Minibinder variants against a ubiquitin-like domain-containing protein

The binder covers a largely hydrophobic face of the target, formed by beta strands and their neighboring loops. The target is a ubiquitin-like domain-containing protein from Candidatus Kryptonia, and the sequence shown may be a single domain of it.

Target sequence: MTKITIAVGKGLSGEIYRYEVDDEVKVDELMSRIISEIYNGDGVVEDFVLFNLTQGFEYRNDETLSSRGTRNGDVVLMIDLRKT

Starting binder, 94 residues: NAELLEAARRGRGARGASPREVFPSLLALLDRLLEIPPGEFTEALQDRLVDEVLEDGPLADFITDERDPAARRRAIRRWLQPAHSLLVRARRAQ

Here is the predicted structure of the unmutated complex.
């Protein structure tokens, strides 16, 4: 199991959070952690999108970070589709 | 990236990280994309945005590792499409 560090941006707010994660983590599991830690548990995975800003793609919920080629140091954006 | 790690330390998975030099330019670009309706995201506007990104060297280098000028333009254009599509969806949620 390989740990990677990514930067998670909270929407367009300019806030950035550091996440150390297993590169085999499921995207939906990572999004659940982000909702709990950054959004105070407000919402479910289906309310959000995770977008890799460094590489320019949107994650699918049934992927892992490694299956999409996420790299150490990537910047990702978490967007609440109910709000902006 | 040591700067990303330092910026994230303040938040510790919560909040309050400071952005890198590139991040303000990146957010400004995203804000511009957010204001463009789907029908107005024309090829001509995309070409103009690519030119503007290329004039901001650090921003262009964040978006692509390509060194060949033609390849750099293609990579930035490819990046703009999914970014704009995402923001159109986010705008509709409002």
């Amino acid at each position: 199991m390989t740990k990677i560090t990514i930067a998670v941006g909270k929407g367009l707010s300019g806030e950035i959070y550091r996440y150390e994660v297993d590169d085999e983590v499921k995207v939906d599991e990572l999004m659940s952690r982000i909702i709990s830690e950054i959004y105070n548990g407000d919402g479910v995975v289906e309310d959000f999108v995770l977008f890799n800003l460094t590489q320019g793609f949107e994650y699918r919920n049934d992927e892992t970070l490694s299956s999409r080629g996420t790299r150490n140091g990537d910047v990702v954006l978490m967007i609440d589709l109910r709000k902006t | 990236n040591a700067e990303l790690l330092e910026a994230a330390r303040r938040g510790r998975g919560a909040r309050g990280a400071s952005p890198r030099e590139v991040f303000p330019s990146l957010l400004a670009l995203l804000d511009r994309l957010l204001e463009i309706p789907p029908g107005e995201f024309t090829e001509a506007l995309q070409d103009r945005l690519v030119d503007e990104v290329l004039e901001d060297g650090p921003l262009a280098d964040f978006i692509t590792d390509e060194r060949d000028p033609a390849a750099r333009r293609r990579a930035i254009r490819r990046w703009l499409q999914p970014a704009h599509s995402l923001l159109v969806r986010a705008r509709r949620a409002q």

At the start, helix 2 of the binder lies against target Leu12, Gly14, Ile16 and Leu53, and helix 4 meets target Thr54 and Val75. Helix 5 crosses target Val49 and Phe51, forms a salt bridge with target Glu58 and reaches the target's C-terminal loop.

All structures and effects on binding described here are computed predictions, not measurements. Every mutation is in the binder, and each variant is built on and compared with the baseline, the best design up to that point.

1. The mutations are Phe23 to Arg, Trp79 to Phe and Pro82 to Ala. Phe23 rests on target Gly14 and Ile16, Trp79 meets target Gly56 and hydrogen-bonds to the backbone of target Leu53, and Pro82 lies against target Phe51. The variant ranks lower, and the starting design remains the baseline. No reliable binding arrangement emerges. A charge on a nonpolar patch and the loss of the indole hydrogen-bond donor are both plausible costs, but the mutations cannot be judged separately.

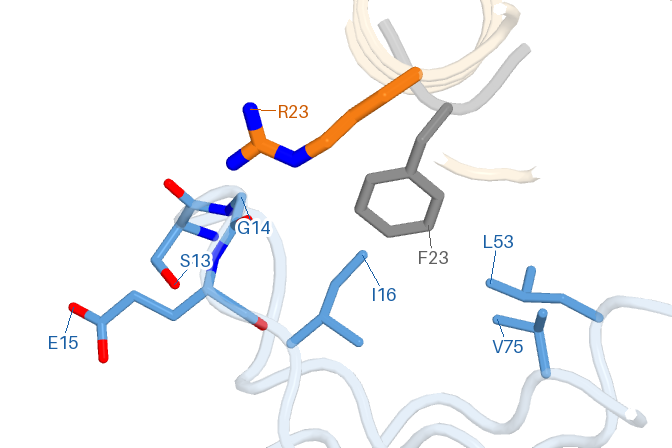
Phe23 to Arg, overlaid on the baseline pose, with the old side chain gray, the new one orange, and target residues including Gly14, Ile16 and Val75 blue. Each close-up shows one of several predicted models, with close polar atoms joined by dashes; some don't hold up in repeat predictions, and the text doesn't count them.

2. Gly13 to Ala changes a loop residue that has no lasting contact with the target. The mutation is predicted to be neutral and is not kept. Alanine makes no consistent contact either, so the added methyl group probably has nothing to act on.

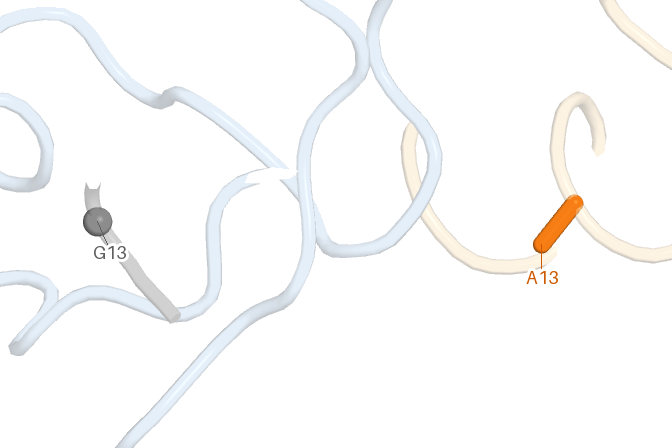
Gly13 to Ala, with no target residue near enough to show.

3. Gly13 to Ala is paired with Leu87 to Phe in helix 5, where the leucine only grazes target Leu12. Predicted binding is weaker, and the baseline stands. The variant cannot be placed on the target with confidence. Since Gly13 to Ala is neutral alone, the likelier cause is Phe87, whose rigid ring may fit poorly here.

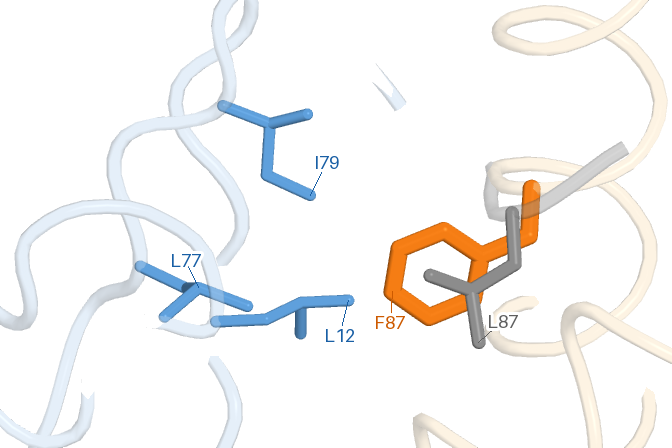
Leu87 to Phe beside target Leu12, Leu77 and Ile79.

4. This variant combines Gly16 to Ala, in a loop without persistent target contact, and Asp31 to Gly, where helix 2 brushes target Leu12. The pair is predicted to be deleterious and is dropped. Its position on the target is uncertain, so contacts offer no explanation. Glycine may loosen the helix, or alanine may strain the loop.

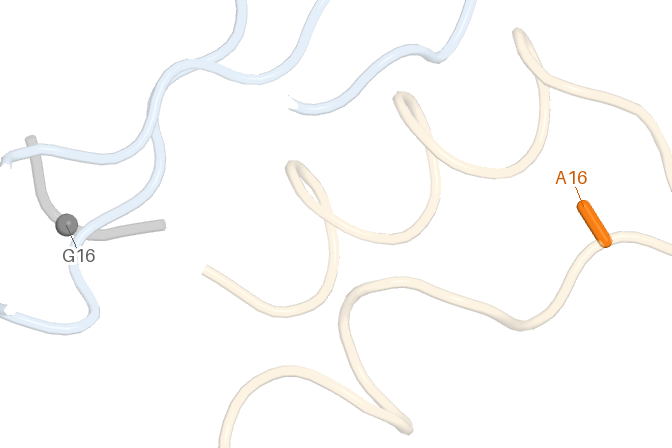
Gly16 to Ala, overlaid on the baseline pose, with no target residue nearby.

5. Asp31 to Arg, on its own, replaces the aspartate that lightly touches target Leu12. The variant ranks higher and becomes the baseline. Arg31 forms a hydrogen bond to the backbone of target Leu12. The gain plausibly comes from arginine's long reach and its ability to donate to a backbone carbonyl, which a charged aspartate lacks.

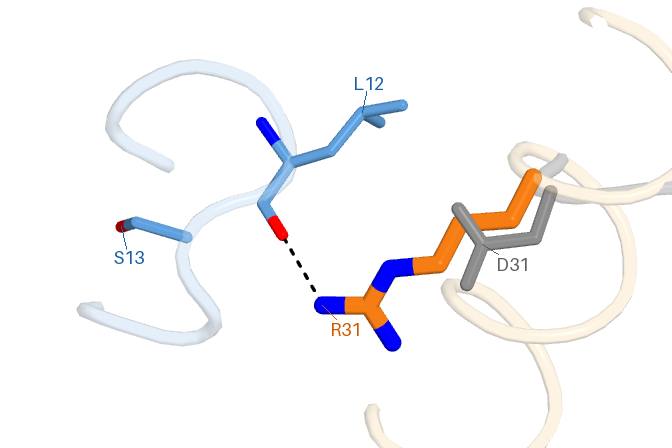
Asp31 to Arg beside target Leu12 and Ser13.

6. Arg15 to Ser alters a loop residue resting on target Thr54, and Arg31 to Tyr alters the hydrogen-bond partner of target Leu12. Predicted binding is much weaker, so neither is kept. No dependable pose results. Both arginines contact the target in the baseline, and either replacement could be responsible.

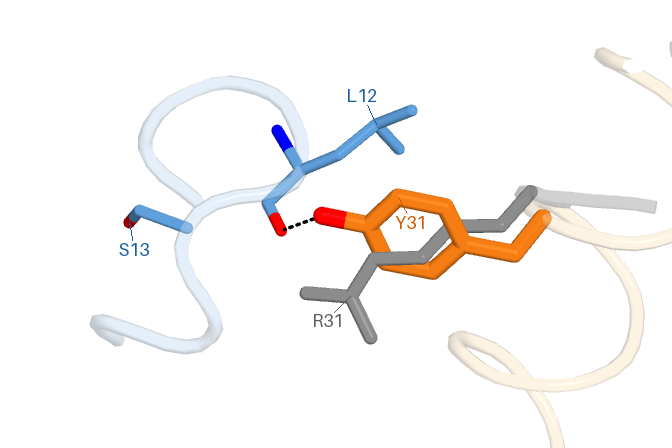
Arg31 to Tyr beside target Leu12 and Ser13.

7. Leu27 to Phe, Pro82 to Ser and Leu87 to Phe come together. Leu27 sits against target Leu12 and Pro82 against target Phe51, while Leu87 skims target Ile79. The variant ranks far lower and is set aside. Its placement is unresolved. Phe87 is a suspect, given variant 3, but no single mutation can be blamed.

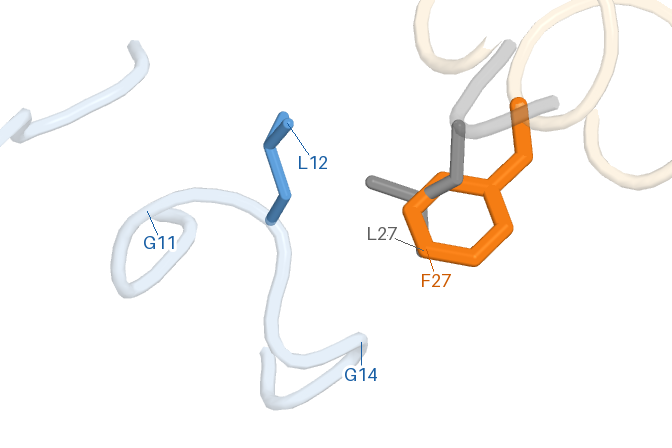
Leu27 to Phe, overlaid on the baseline pose, with target Gly11, Leu12 and Gly14.

8. The mutations are Phe23 to Ala, Arg31 to Gly and Arg67 to Glu. Phe23 covers target Gly14 and Ile16, Arg31 bonds to the backbone of target Leu12, and loop residue Arg67 has no regular target partner. The combination is predicted to be very harmful, leaving the baseline unchanged. The complex is poorly defined. Removing both an aromatic contact and a hydrogen bond, with nothing to replace them, may account for this.

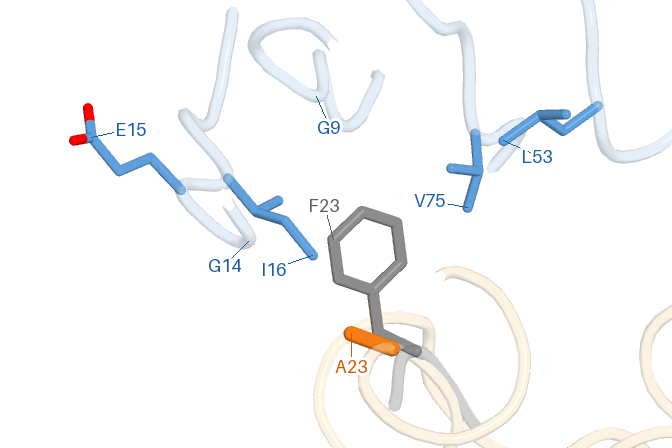
Phe23 to Ala with target Gly14, Ile16, Leu53 and Val75.

9. Leu27 to Phe and Arg31 to Gly are joined by Ala83 to Leu. Leu27 and Arg31 both engage target Leu12, and Ala83 in helix 5 just reaches target Phe51. Predicted binding is stronger, and all three mutations enter the baseline. Phe27 spreads across target Leu12, Gly14, Ile16 and Leu77, and Leu83 settles against target Phe51 and Leu53. Binder Leu34 and Leu87 close onto target Leu12, and binder Trp79 onto target Leu53, while binder Phe23 leaves target Gly14. Gly31 has no stable contact, so the broader hydrophobic packing seems to outweigh the lost hydrogen bond, although each mutation's share is unknown.

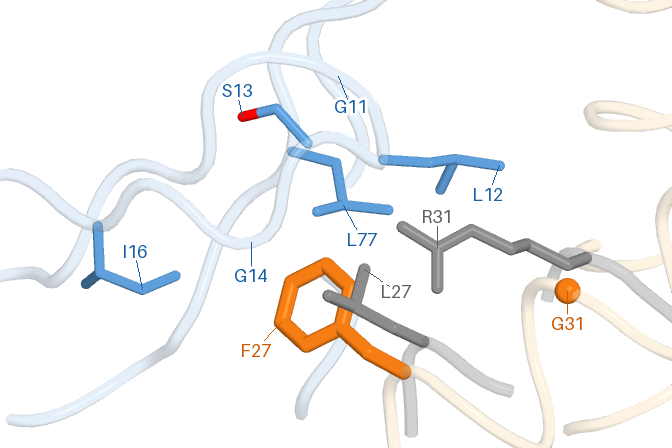
Leu27 to Phe and Arg31 to Gly with target Leu12, Gly14, Ile16 and Leu77.

10. Gly31 to Arg is combined with Ala90 to Val. The glycine makes no sustained contact, and the alanine grazes target Ile79 and Leu81. The pair is predicted to be beneficial and is carried forward. Val90 presses against target Ile79, as binder Leu86 now does too. Arg31 only brushes target Leu12, without its earlier hydrogen bond. Better packing in helix 5 and a steadier helix 2 could both contribute.

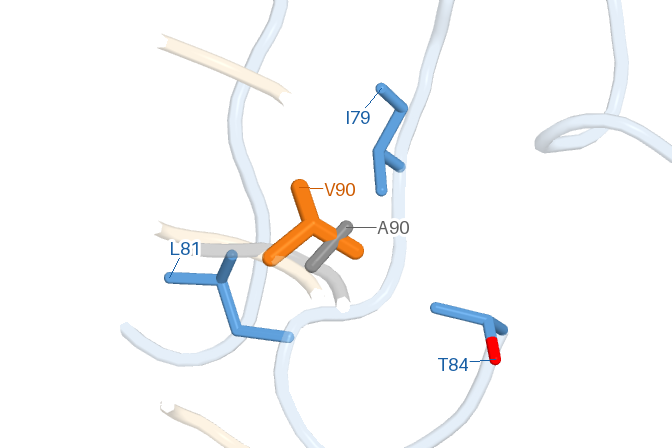
Ala90 to Val beside target Ile79, Leu81 and Thr84.

11. Leu87 to Met exchanges a side chain that now lies against target Leu12. This variant ranks far lower, and leucine stays. No trustworthy pose is found. Methionine is also hydrophobic, so this result and the Phe87 variants suggest that the site favors leucine's compact, branched shape.

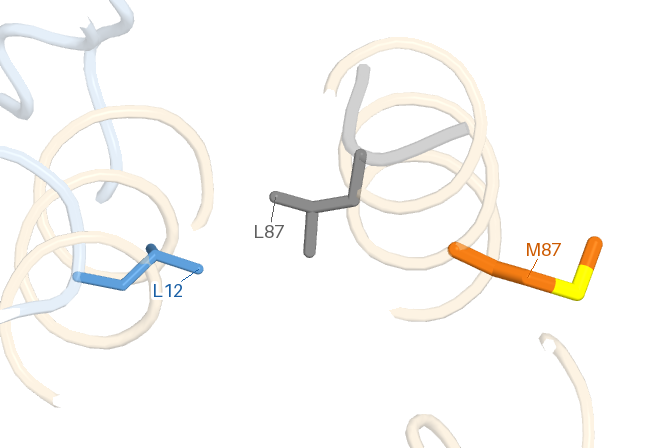
Leu87 to Met, overlaid on the baseline pose, with target Leu12.

12. The mutations are Arg9 to Ala, Trp79 to Tyr and Pro82 to Ala. Arg9 skims target Asn72 and Gly73, Trp79 rests on target Leu53 and bonds to its backbone, and Pro82 now only grazes target Phe51 and Gly56. Predicted binding is much weaker, and the baseline holds. Tyr79 keeps the tryptophan's interactions and adds target Gly56, Ala82 retains the proline's light contacts, and Ala9 has no lasting partner. However, the binder shifts, parting its Phe27 from target Ile16 and its Phe62 from target Val75. Those losses may explain the drop, but which mutation causes them is unclear.

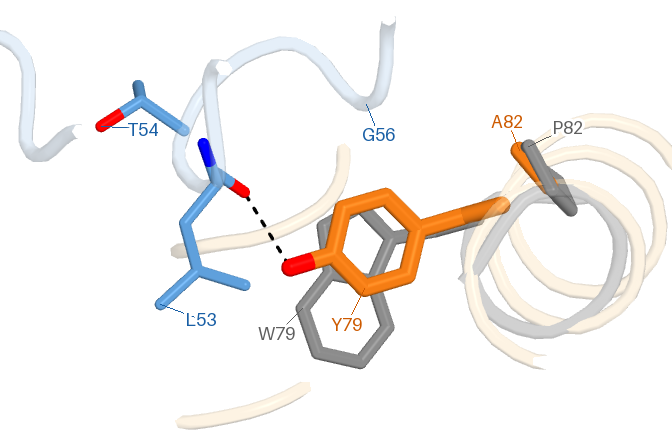
Trp79 to Tyr and Pro82 to Ala with target Leu53, Thr54 and Gly56.

13. Arg9 to Ala and Gly13 to Ala accompany Pro82 to Arg. Arg9 brushes target Asn72 and Gly73, Gly13 has no regular partner, and Pro82 skims target Phe51 and Gly56. The set is predicted to be harmful and is not adopted. Neither alanine engages the target, and Arg82 only grazes target Phe51, Gln55 and Gly56. Binder Leu4 picks up target Arg18, while binder Leu86 loses target Ile79, which may be the greater cost.

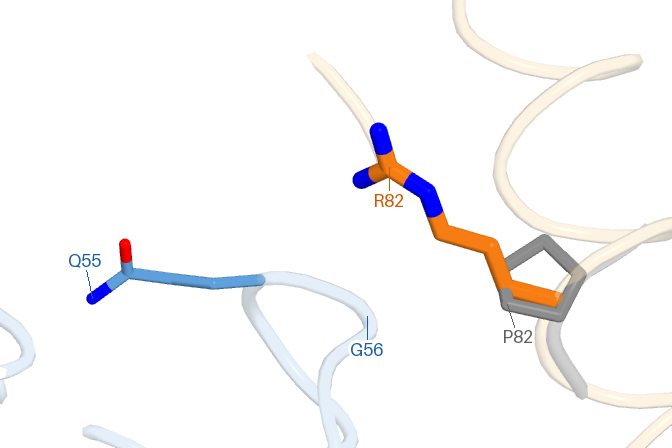
Pro82 to Arg beside target Gln55 and Gly56.

14. Leu83 to Ala restores the starting residue where leucine lies against target Phe51 and Leu53. The variant ranks lower, so Leu83 is retained. Alanine hardly reaches target Phe51, and new contacts from binder Leu4 to target Ile16, Tyr17 and Arg18 do not compensate. This isolates a contribution from Leu83, probably through covering the hydrophobic surface beneath it.

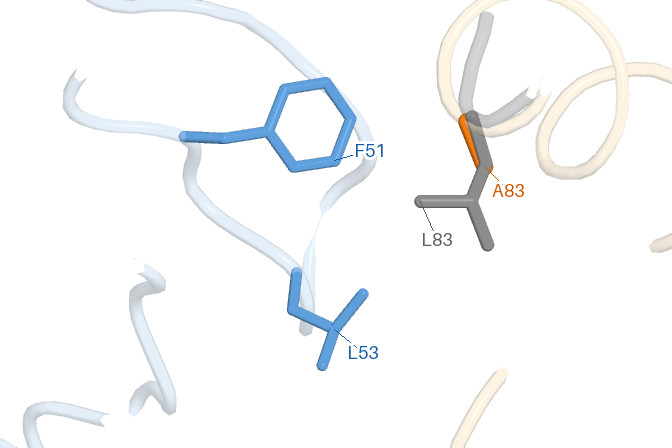
Leu83 to Ala beside target Phe51 and Leu53.

15. Pro82 to Ser is made alone, at a residue in marginal contact with target Phe51 and Gly56. It is predicted to be strongly deleterious, and proline stays. Ser82 gains a hydrogen bond to the backbone of target Gly56, so the contacts do not explain the result. Proline may instead set the local shape of helix 5, consistent with the lower rank of every variant that replaces it.

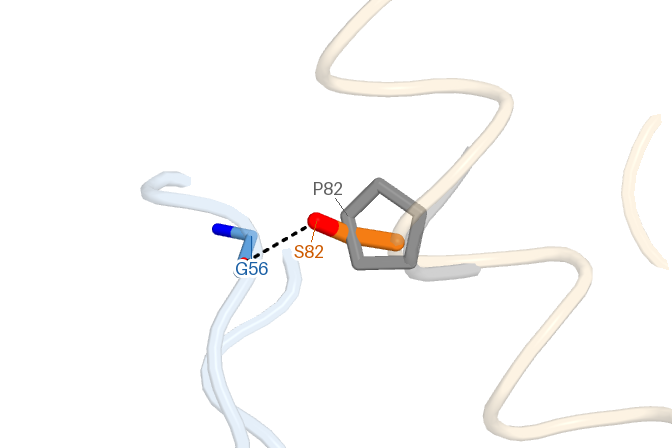
Pro82 to Ser beside target Gly56.

16. Leu30 to Tyr is paired with Val90 to Ala. Leu30 nestles among target Leu12, Leu53 and Leu77, and Val90 meets target Ile79. Predicted binding is far weaker, and both are discarded. The binder has no well-defined placement. Tyrosine may crowd the leucine cluster or bury its hydroxyl there, while alanine likely gives up packing on target Ile79.

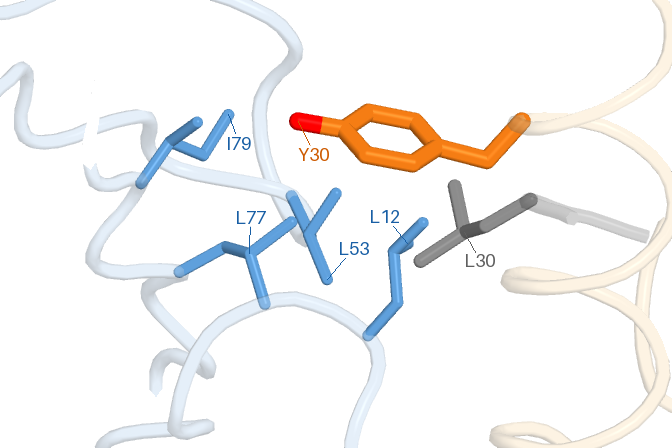
Leu30 to Tyr with target Leu12, Leu53, Leu77 and Ile79.

17. Arg9 to Glu changes a residue grazing target Asn72 and Gly73, and Leu30 to Phe changes the one amid target Leu12, Leu53 and Leu77. The variant ranks much lower and is not kept. Again the pose is uncertain. Both aromatic replacements at position 30 point to limited room, although neither is tested alone.

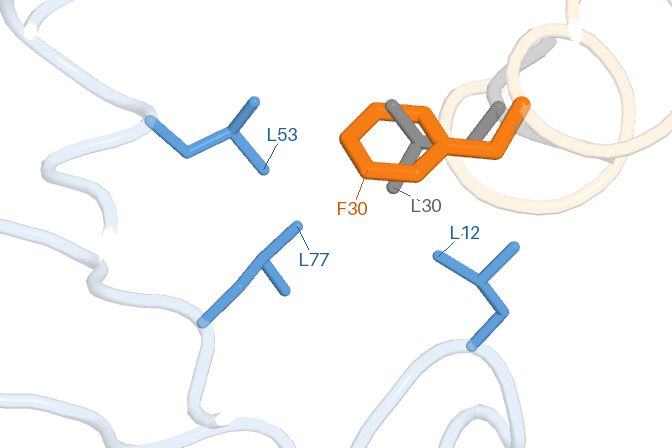
Leu30 to Phe, overlaid on the baseline pose, with target Leu12, Leu53 and Leu77.

18. Phe62 to Asp replaces the helix 4 ring that covers target Thr54 and Val75. The mutation is predicted to be very harmful, so Phe62 remains. No convincing complex emerges. A short, charged side chain probably forfeits the ring's packing and is costly to bury beside valine.

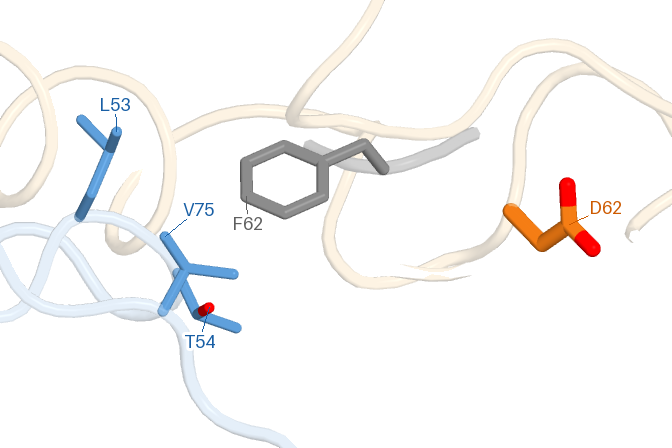
Phe62 to Asp, overlaid on the baseline pose, with target Leu53, Thr54 and Val75.

19. Arg9 to Leu alters helix 1 where it brushes target Asn72 and Gly73. The change is predicted to be neutral, and the baseline keeps arginine. The binder shifts, bringing its Leu9 and Arg12 against target Gly73. Extra contact at this edge appears to add little.

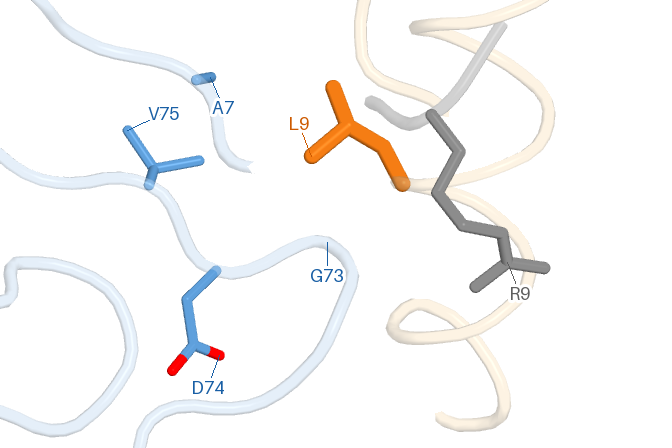
Arg9 to Leu with target Ala7, Gly73, Asp74 and Val75.

The best design overall is variant 10, which ranks far higher than the start and has a confidently predicted interface. It carries Leu27 to Phe, Asp31 to Arg, Ala83 to Leu and Ala90 to Val.

Final binder: NAELLEAARRGRGARGASPREVFPSLFALLRRLLEIPPGEFTEALQDRLVDEVLEDGPLADFITDERDPAARRRAIRRWLQPLHSLLVRVRRAQ

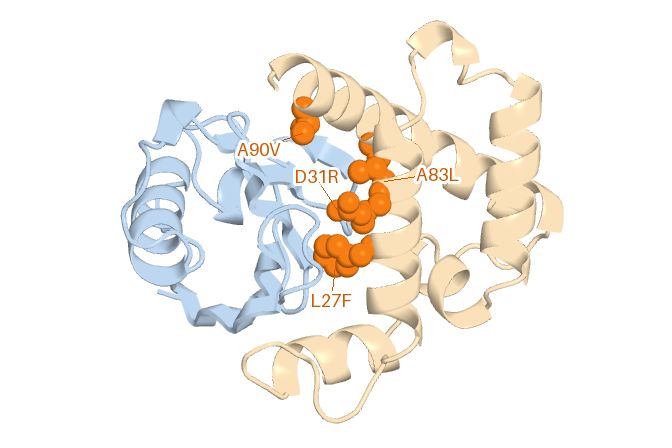
The final complex, with the target pale blue, the binder pale orange and the side chains that differ from the start as orange spheres.

Against this target, the predictions favor closely fitted hydrophobic side chains. On binder helix 2, that means aromatic Phe23 and Phe27 around target Ile16, with Phe27, Leu30 and Leu34 gathered on target Leu12 and Leu26 on target Leu53. Helix 4 supplies the ring of Phe62 over target Thr54 and Val75. On helix 5, branched aliphatic residues are favored: Leu83 on target Phe51 and Leu53, Leu86 and Val90 on target Ile79, and Leu87 on target Leu12. Single mutations support binder Phe62, Pro82, Leu83 and Leu87, whereas Phe27 and Val90 are supported only in combination.

Polar contacts border this core. Binder Trp79 bonds to the backbone of target Leu53, binder Arg89 pairs with target Glu58, and binder Gln94 bonds to the backbone of target Lys83 and Thr84. Arginine is preferred to aspartate at binder position 31, although its hydrogen bond does not persist.

The predictions argue against a negative charge at binder position 62, replacing Pro82, shrinking Leu83 or putting methionine at 87. Less directly, they disfavor aromatic rings at binder positions 30 and 87 and a small or charged residue at 23.